The target is an N-acetyltransferase domain-containing protein.

Target sequence: MNNNFSFKKIDEMTSREMFAVARLRNETFVAEQKITLPDLDDQDLTAVQVFLLNEKQTDALATCRLFVEKDKWMLGRVAVSKKSRGQSLGKKMLLAVHNYLKEQNASALYCHAQMHVKPFYEKLGYQTCGEPFDEGGVEHIMMKKSLS

Starting binder sequence: SRKLKIIEKFKKEDKDAWNYLKDLLPDDYEKIKDEDKKVELALEAAKGVVEFFDKNGMKSTPEAGPGNITREEFEKIKKLYELLKQ

Predicted structure:
Amino acid sequence: MNNNFSFKKIDEMTSREMFAVARLRNETFVAEQKITLPDLDDQDLTAVQVFLLNEKQTDALATCRLFVEKDKWMLGRVAVSKKSRGQSLGKKMLLAVHNYLKEQNASALYCHAQMHVKPFYEKLGYQTCGEPFDEGGVEHIMMKKSLS
Amino acid sequence: SRKLKIIEKFKKEDKDAWNYLKDLLPDDYEKIKDEDKKVELALEAAKGVVEFFDKNGMKSTPEAGPGNITREEFEKIKKLYELLKQ
């Protein structure tokens, strides 16, 4: 399996790369989860897009994005292709993200985790921050991983 | 160990749903020898998924974590939960 995740801002991506990433997010968040909030937004224009494509370079197997908000690095839009599940790609992607951010001298990575996936993030060294909160009608908890 | 047999059948017949639950179990889950502990862990993982989506509906947000679940996977996990909690 190819472990070389790409880290690119949108202006560094080919149109095909961004289409593959956007398609995976659309399949995951809109088609499967029926999210009515806009998936693509202005954060995509400045974020570091993280993705792994198949061998033919036609489809994304996993993606997420990294952006800075209020001086904190944030992780979002984590999606793993249904047909590539069971290969630990979510874990592999986040390990690559952690290494990338260490090279950027980031001290921590934050995410808004839906409560039921808290164990997944805990296994990767994230710890909860604060109390559960509502976001988009769904219960979340802030989670933080120290990178220092 | 009736419940452990239920789990093993689920792994074979509902691989995609099991792969979803695996991300919520300890990495060494399959190496656990205590059968009651293995059942307890699987039950609690399934319970967490079912209770969350029963409370929130099958809606999610774009900031959802790597536990992206389909409706098909959810229904299978819900059936597993009902069998294990009996």

All structures and binding effects described here are computed, and none has been measured.

What happens if the binder's proline 26 is swapped to valine and glutamate 73 to alanine?

Prediction: The candidate binds far better and becomes the parent, the design on which further swaps are made. Loop residue Pro26 only grazes target Lys123, whereas Val26 packs against target Lys91, Phe120, Lys123 and Leu124 and hydrogen-bonds to Lys91 through its backbone. Ala73, in helix 4, gives up a salt bridge to target Arg85. Valine's nonpolar fit is the likelier benefit, though neither swap is tested alone.

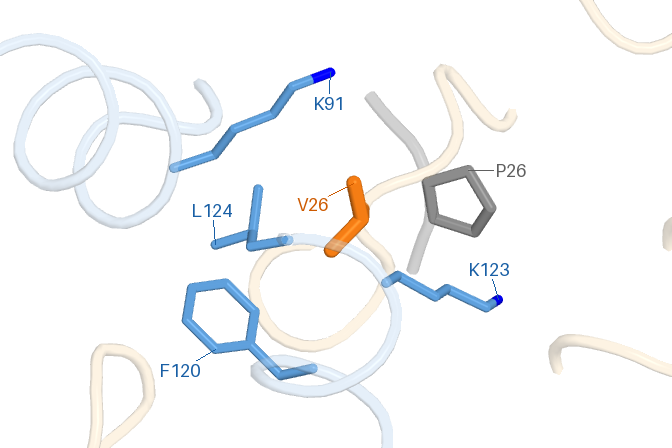
Proline 26 to valine beside target Lys91, Phe120, Lys123 and Leu124, with the old binder overlaid on the new pose (old side chain gray, new orange, target blue). These views use one predicted model apiece and draw its polar contacts as dashes; the description keeps to bonds found in a majority of the models.

How does the parent respond to asparagine 19 to proline, aspartate 23 to isoleucine, phenylalanine 52 to tyrosine and proline 66 to tyrosine?

Prediction: Binding is far weaker, and no reliable pose emerges. In the parent, Asp23 in helix 2 hydrogen-bonds to the backbone of target Gly86, Gln87 and Ser88, which isoleucine's side chain cannot do. Proline may also disrupt that helix, but blame cannot be apportioned.

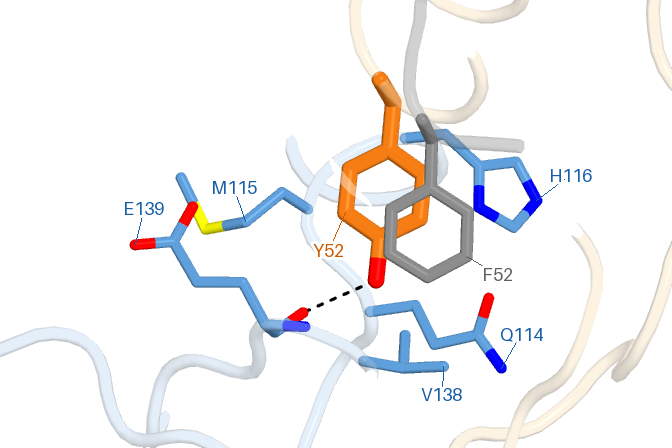
Phenylalanine 52 to tyrosine, with target Gln114, Met115, His116, Val138 and Glu139.

What about phenylalanine 53 to tyrosine, glycine 65 to phenylalanine, asparagine 68 to arginine and alanine 73 back to glutamate?

Prediction: This candidate binds better and is the new parent. Gly65 scarcely reaches the target, while Phe65 packs on target Val78, Gly90, Val117 and Phe120, plausibly covering a nonpolar patch. In the same loop, Arg68 trades packing on target Thr28 and Gln33 for hydrogen bonds to the backbone of Thr28 and Lys34. Tyr53 keeps the contact with target His116, and Glu73 makes only glancing contact.

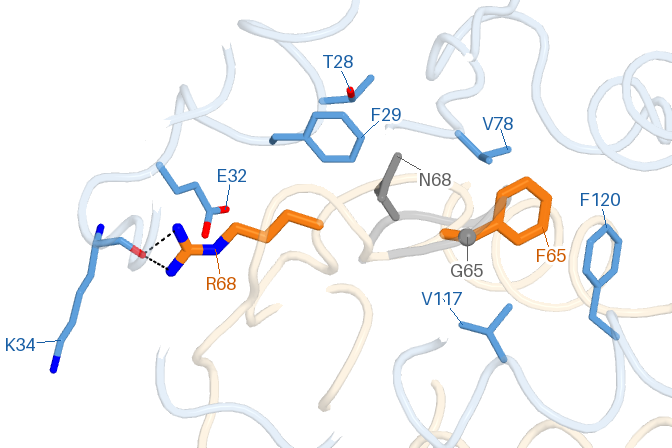
Asparagine 68 to arginine and glycine 65 to phenylalanine, with target Thr28, Lys34, Val78, Val117 and Phe120.

How do lysine 22 to glutamate and proline 66 to isoleucine fare?

Prediction: Binding is weaker. Lys22, in helix 2, packs on target Gly86 and hydrogen-bonds to its backbone, but glutamate, a poor hydrogen-bond donor, barely reaches it. Ile66 keeps proline's packing and backbone bond with target Val80 while losing Arg85. Reversing the charge at 22 may be the greater cost.

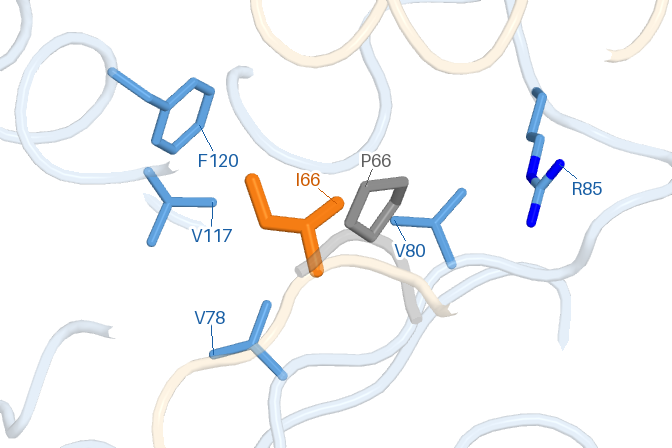
Proline 66 to isoleucine, with target Val78, Val80, Arg85, Val117 and Phe120.

What follows from valine 26 to tyrosine with proline 62 to serine?

Prediction: The pair is deleterious. Tyr26 loses valine's contact with target Phe120 and its backbone bond to Lys91, suggesting the ring fits less well. In the interface loop, Pro62 packs on target Phe29, Asp39 and Arg77. Serine exchanges the Asp39 packing for a hydrogen bond, but may leave the loop floppier.

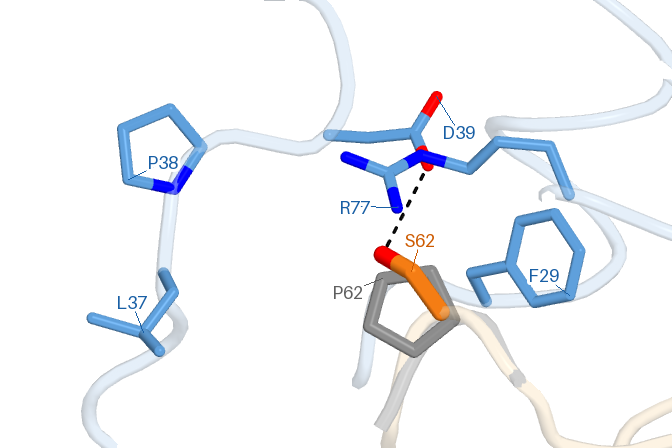
Proline 62 to serine, with target Phe29, Asp39 and Arg77.

What is the effect of tyrosine 53 to serine, lysine 59 to arginine and threonine 70 to serine?

Prediction: The candidate binds worse. Ser53, in helix 3, no longer packs on target His116. Lys59 hydrogen-bonds to the backbone of target Gly137, whereas Arg59 lies near target Lys34, where like charges probably repel. Position 70 has no lasting contact either way.

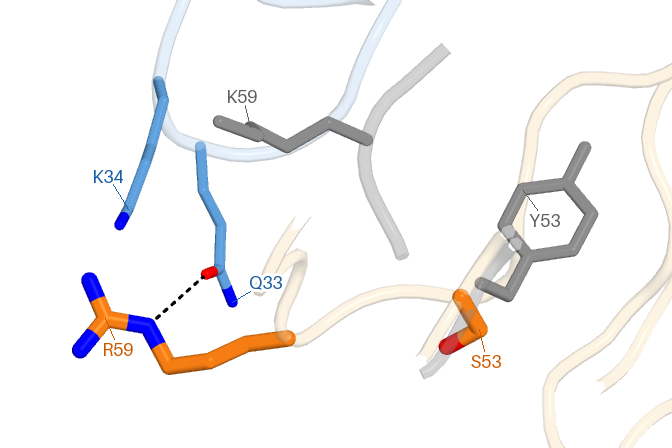
Lysine 59 to arginine and tyrosine 53 to serine, with target Gln33 and Lys34 and the old binder overlaid on the new pose.

Suppose lysine 22 goes to isoleucine and serine 60 to valine: what then?

Prediction: Binding weakens. Ile22 still packs on target Gly86 but loses the hydrogen bond. Val60 loses serine's backbone bond to target Thr36 and only brushes its surroundings. Binder Asn56 and Lys59 also lose hydrogen bonds, so the branched side chain may shift this loop.

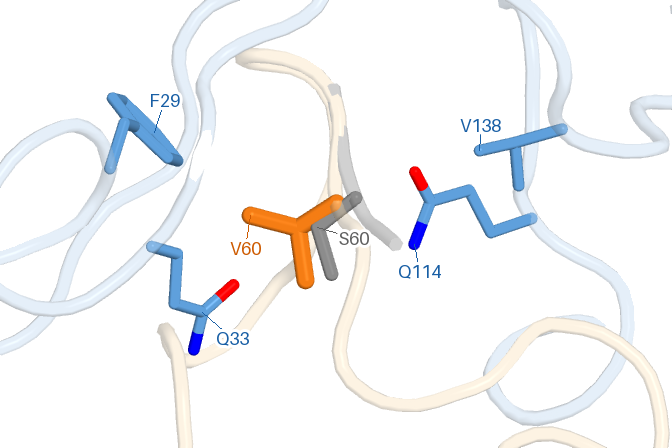
Serine 60 to valine, with target Phe29, Gln33, Gln114 and Val138.

What comes of asparagine 19 to histidine, leucine 24 to valine, valine 49 to tyrosine and proline 62 to tyrosine?

Prediction: Together they are strongly deleterious, leaving no trustworthy pose. In the parent, Asn19 rests on target Arg85 and Gly86, Leu24 on Val117, and Val49 just reaches His116. Tyrosine may be too bulky for Pro62's site between target Phe29, Asp39 and Arg77, though any of these swaps could contribute.

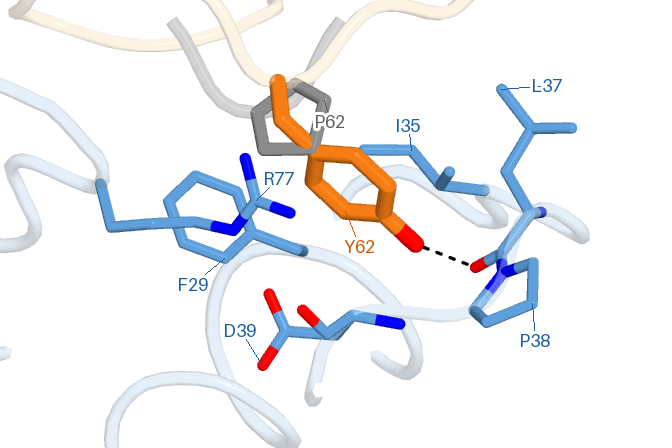
Proline 62 to tyrosine, with target Phe29, Leu37, Asp39 and Arg77.

And leucine 24 to tyrosine, phenylalanine 52 to tyrosine, proline 62 to serine and arginine 68 to asparagine?

Prediction: This candidate binds far worse, and its placement is uncertain. The swaps alter the binder's packing on target Val117, on Gln114 through His116, and on Phe29, along with its bonds to Thr28 and Lys34. With so much changed, no single cause stands out.

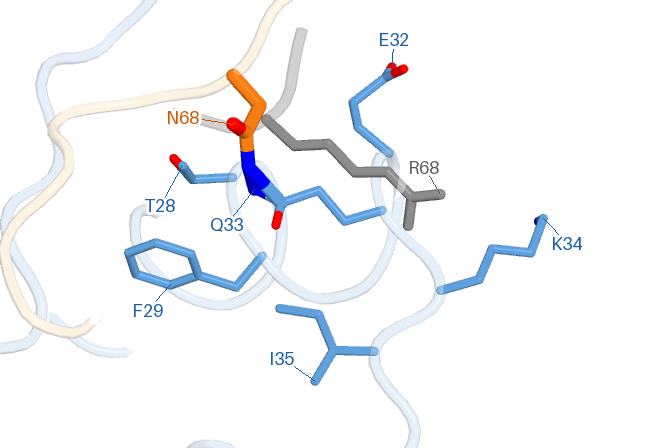
Arginine 68 to asparagine, with target Thr28, Glu32, Gln33 and Lys34.

Where do lysine 22 to phenylalanine, serine 60 to glutamine and arginine 68 to glutamine lead?

Prediction: The combination is about neutral, and the parent stays. Phe22 packs on target Gly86 without a hydrogen bond, Gln60 trades the bond to target Thr36 for packing on Gln33, and Gln68 leaves target Thr28 and Lys34 for a backbone bond to Arg85. New contacts may offset the lost ones, so none of the original side chains looks indispensable.

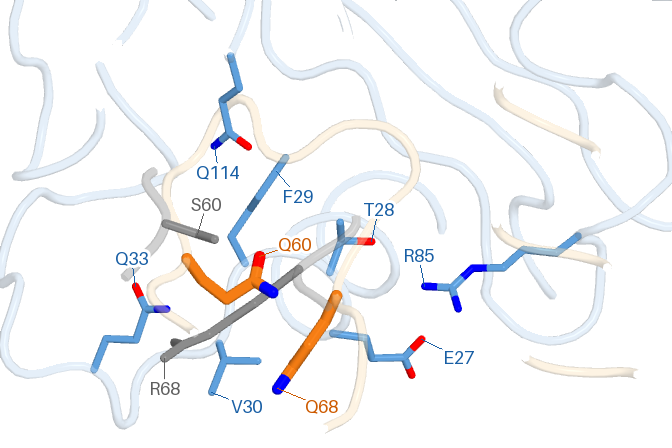
Arginine 68 to glutamine and serine 60 to glutamine, with target Thr28, Gln33, Arg85 and Gln114.

How about phenylalanine 52 to aspartate with lysine 59 to serine?

Prediction: Binding is much weaker. From helix 3, Phe52 packs on target Gln114, Met115, His116 and Val138. Aspartate adds hydrogen bonds to Gln114 and His116 but loses Met115 and Val138, while Ser59 drops the bond to target Gly137. Polar bonds seem a poor substitute for the ring's nonpolar surface.

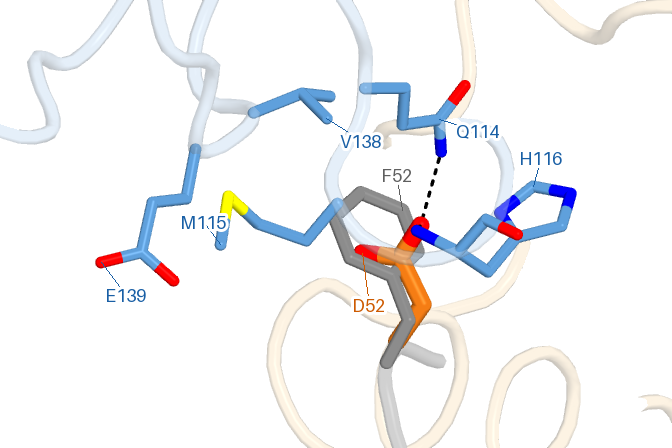
Phenylalanine 52 to aspartate, with target Gln114, Met115, His116 and Val138.

What results from aspartate 23 to phenylalanine, asparagine 56 to tyrosine, threonine 61 to arginine and arginine 68 to valine?

Prediction: The set is highly deleterious, with no dependable pose. Every replaced residue makes hydrogen bonds in the parent: Asp23 to target Gly86 through Ser88, Asn56 to Glu139, Thr61 to Gln114 and His140, and Arg68 to Thr28 and Lys34. Disturbing them all probably removes too many anchors.

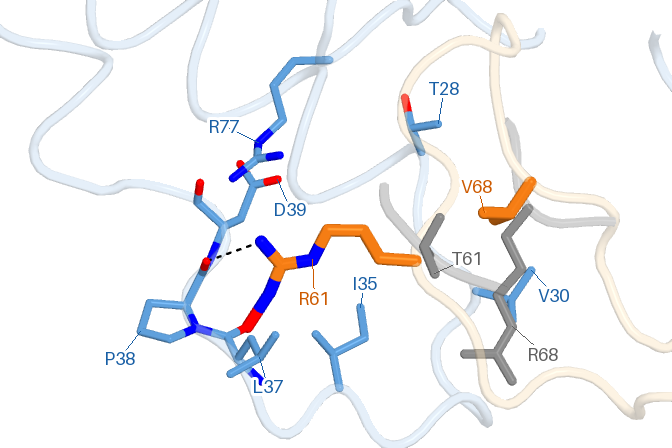
Threonine 61 to arginine and arginine 68 to valine, with target Thr28, Leu37, Asp39 and Arg77.

What do aspartate 54 to glutamate, proline 66 to isoleucine and threonine 70 to isoleucine do?

Prediction: Binding is stronger, and this candidate becomes the parent. Ile66 keeps the contacts with target Val80 and adds a backbone bond to Val78, plausibly because it has the amide hydrogen that proline lacks. The same swap adds no such bond in the weaker candidate with Glu22, so context seems to matter. Glu54 stays clear of the target, and Ile70 only grazes target Glu32.

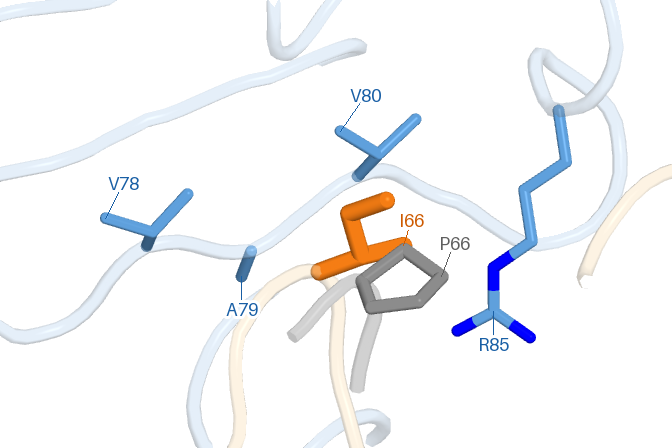
Proline 66 to isoleucine, with target Val78, Ala79, Val80 and Arg85.

How does this parent take asparagine 19 to tyrosine, phenylalanine 52 to tyrosine, tyrosine 53 to histidine and methionine 58 to valine?

Prediction: It binds far worse. Tyr52 gains a hydrogen bond to target Gln114 but, like aspartate, loses Met115 and Val138, hinting that this site disfavors polar groups. Val58 loses methionine's backbone bond to target Gln33. Tyr19 keeps asparagine's contacts, and His53 packs on target His116.

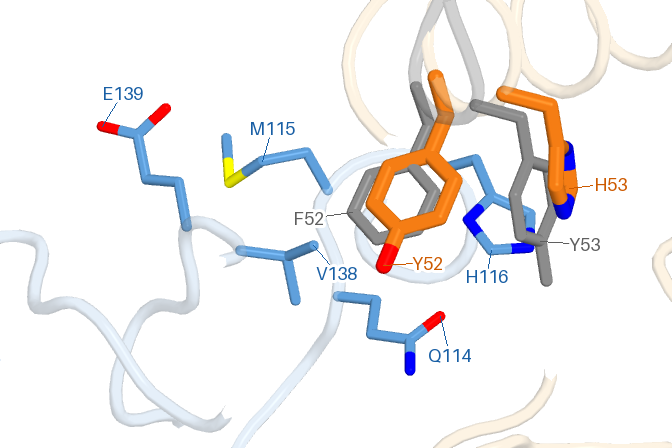
Phenylalanine 52 to tyrosine and tyrosine 53 to histidine, with target Gln114, Met115, His116 and Val138.

What happens with leucine 41 to glutamine and arginine 68 to methionine?

Prediction: Binding is far weaker. Arg68 now hydrogen-bonds to the backbone of target Ala31 and packs on Glu32 and Gln33, and methionine keeps only Gln33. Position 41, in helix 3, hardly meets the target either way. These contacts do not fully explain so large a drop, and glutamine may unsettle the binder's own fold.

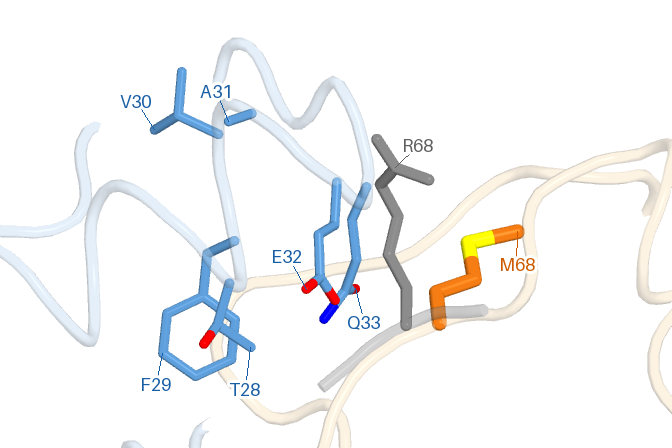
Arginine 68 to methionine, with target Ala31, Glu32 and Gln33.

What of leucine 25 to glutamate, phenylalanine 65 to tyrosine, isoleucine 66 to leucine and isoleucine 70 to methionine?

Prediction: The candidate binds much worse and cannot be placed with confidence. In the parent, Phe65 lies against target Val78, Val117, Phe120 and Tyr121, with Leu25 at the edge of Phe120. A hydroxyl and a charge may both be unwelcome on this nonpolar surface.

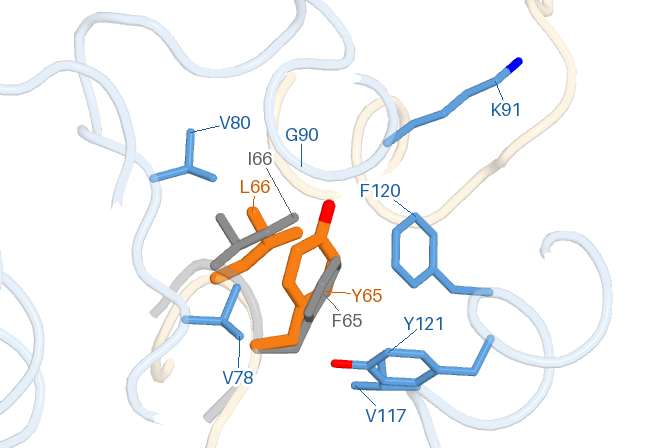
Phenylalanine 65 to tyrosine and isoleucine 66 to leucine, with target Val78, Val80, Val117, Phe120 and Tyr121.

How do asparagine 19 to tyrosine, aspartate 23 to serine, valine 49 to histidine and methionine 58 to histidine turn out?

Prediction: They are strongly deleterious, yielding no convincing pose. Serine is shorter than aspartate and uncharged, so it may not sustain the bonds to the backbone of target Gly86 through Ser88. Every candidate replacing Asp23 fares similarly, though always with other swaps present.

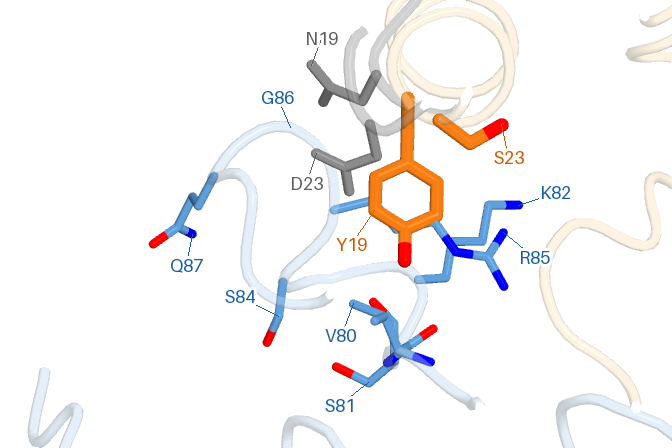
Aspartate 23 to serine and asparagine 19 to tyrosine, overlaid on the earlier design's pose, with target Arg85, Gly86 and Gln87.

What follows leucine 24 to phenylalanine, lysine 55 to glutamate and arginine 68 to valine?

Prediction: Binding is far weaker, and the pose is unresolved. Lys55, in helix 3, forms a salt bridge with target Glu139, which glutamate would probably repel. Val68 cannot offer arginine's side-chain hydrogen bonds, and Phe24 may crowd the area by target Val117.

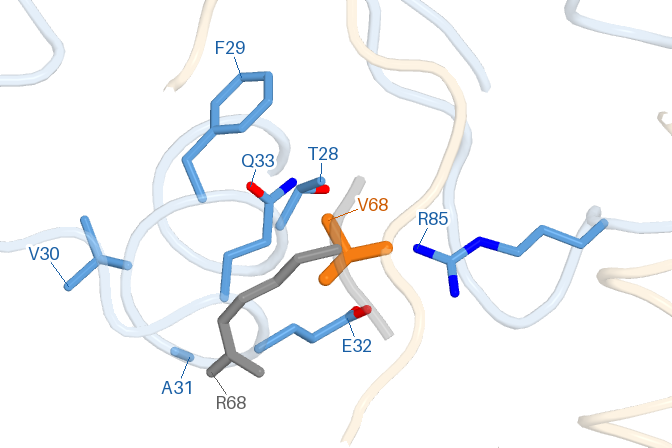
Arginine 68 to valine, with target Ala31, Glu32, Gln33 and Arg85.

The best design overall carries Val26, Tyr53, Glu54, Phe65, Ile66, Arg68 and Ile70. It has a confidently modelled interface and is predicted to bind far better than the start.

Final binder sequence: SRKLKIIEKFKKEDKDAWNYLKDLLVDDYEKIKDEDKKVELALEAAKGVVEFYEKNGMKSTPEAFIGRIIREEFEKIKKLYELLKQ

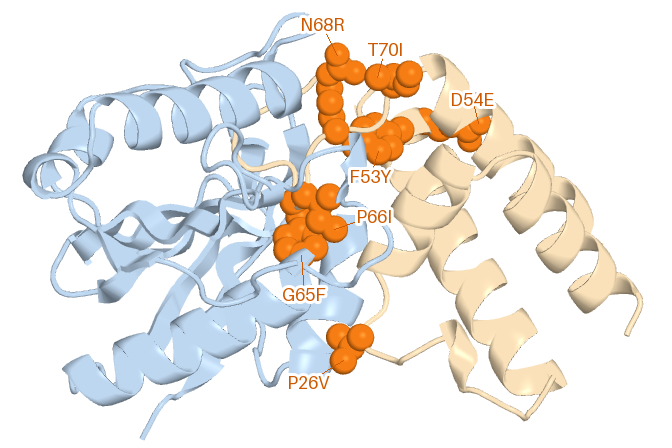
The final complex, with the target pale blue, the binder pale orange and side chains that differ from the start as orange spheres.

For this target, the predictions favor nonpolar binder side chains at three sites: Val26 against target Phe120 and Leu124, Phe52 against Met115 and Val138, and Phe65 against Val78, Val117, Phe120 and Tyr121. They also favor polar anchors: Asp23 at the target's Gly86 to Ser88 backbone, Thr61 at Gln114 and His140, Lys55 opposite Glu139 and Lys59 at Gly137. The binder's interface loop does best with compact Pro62, a residue at 66 whose backbone pairs with target Val78 and Val80, and a long polar side chain at 68.

The predictions argue against polar groups at 52 and 65, negative charge at 22 and 55, tyrosine at 26 and 62, and replacing Asp23. Because every candidate combines swaps, each preference remains an inference.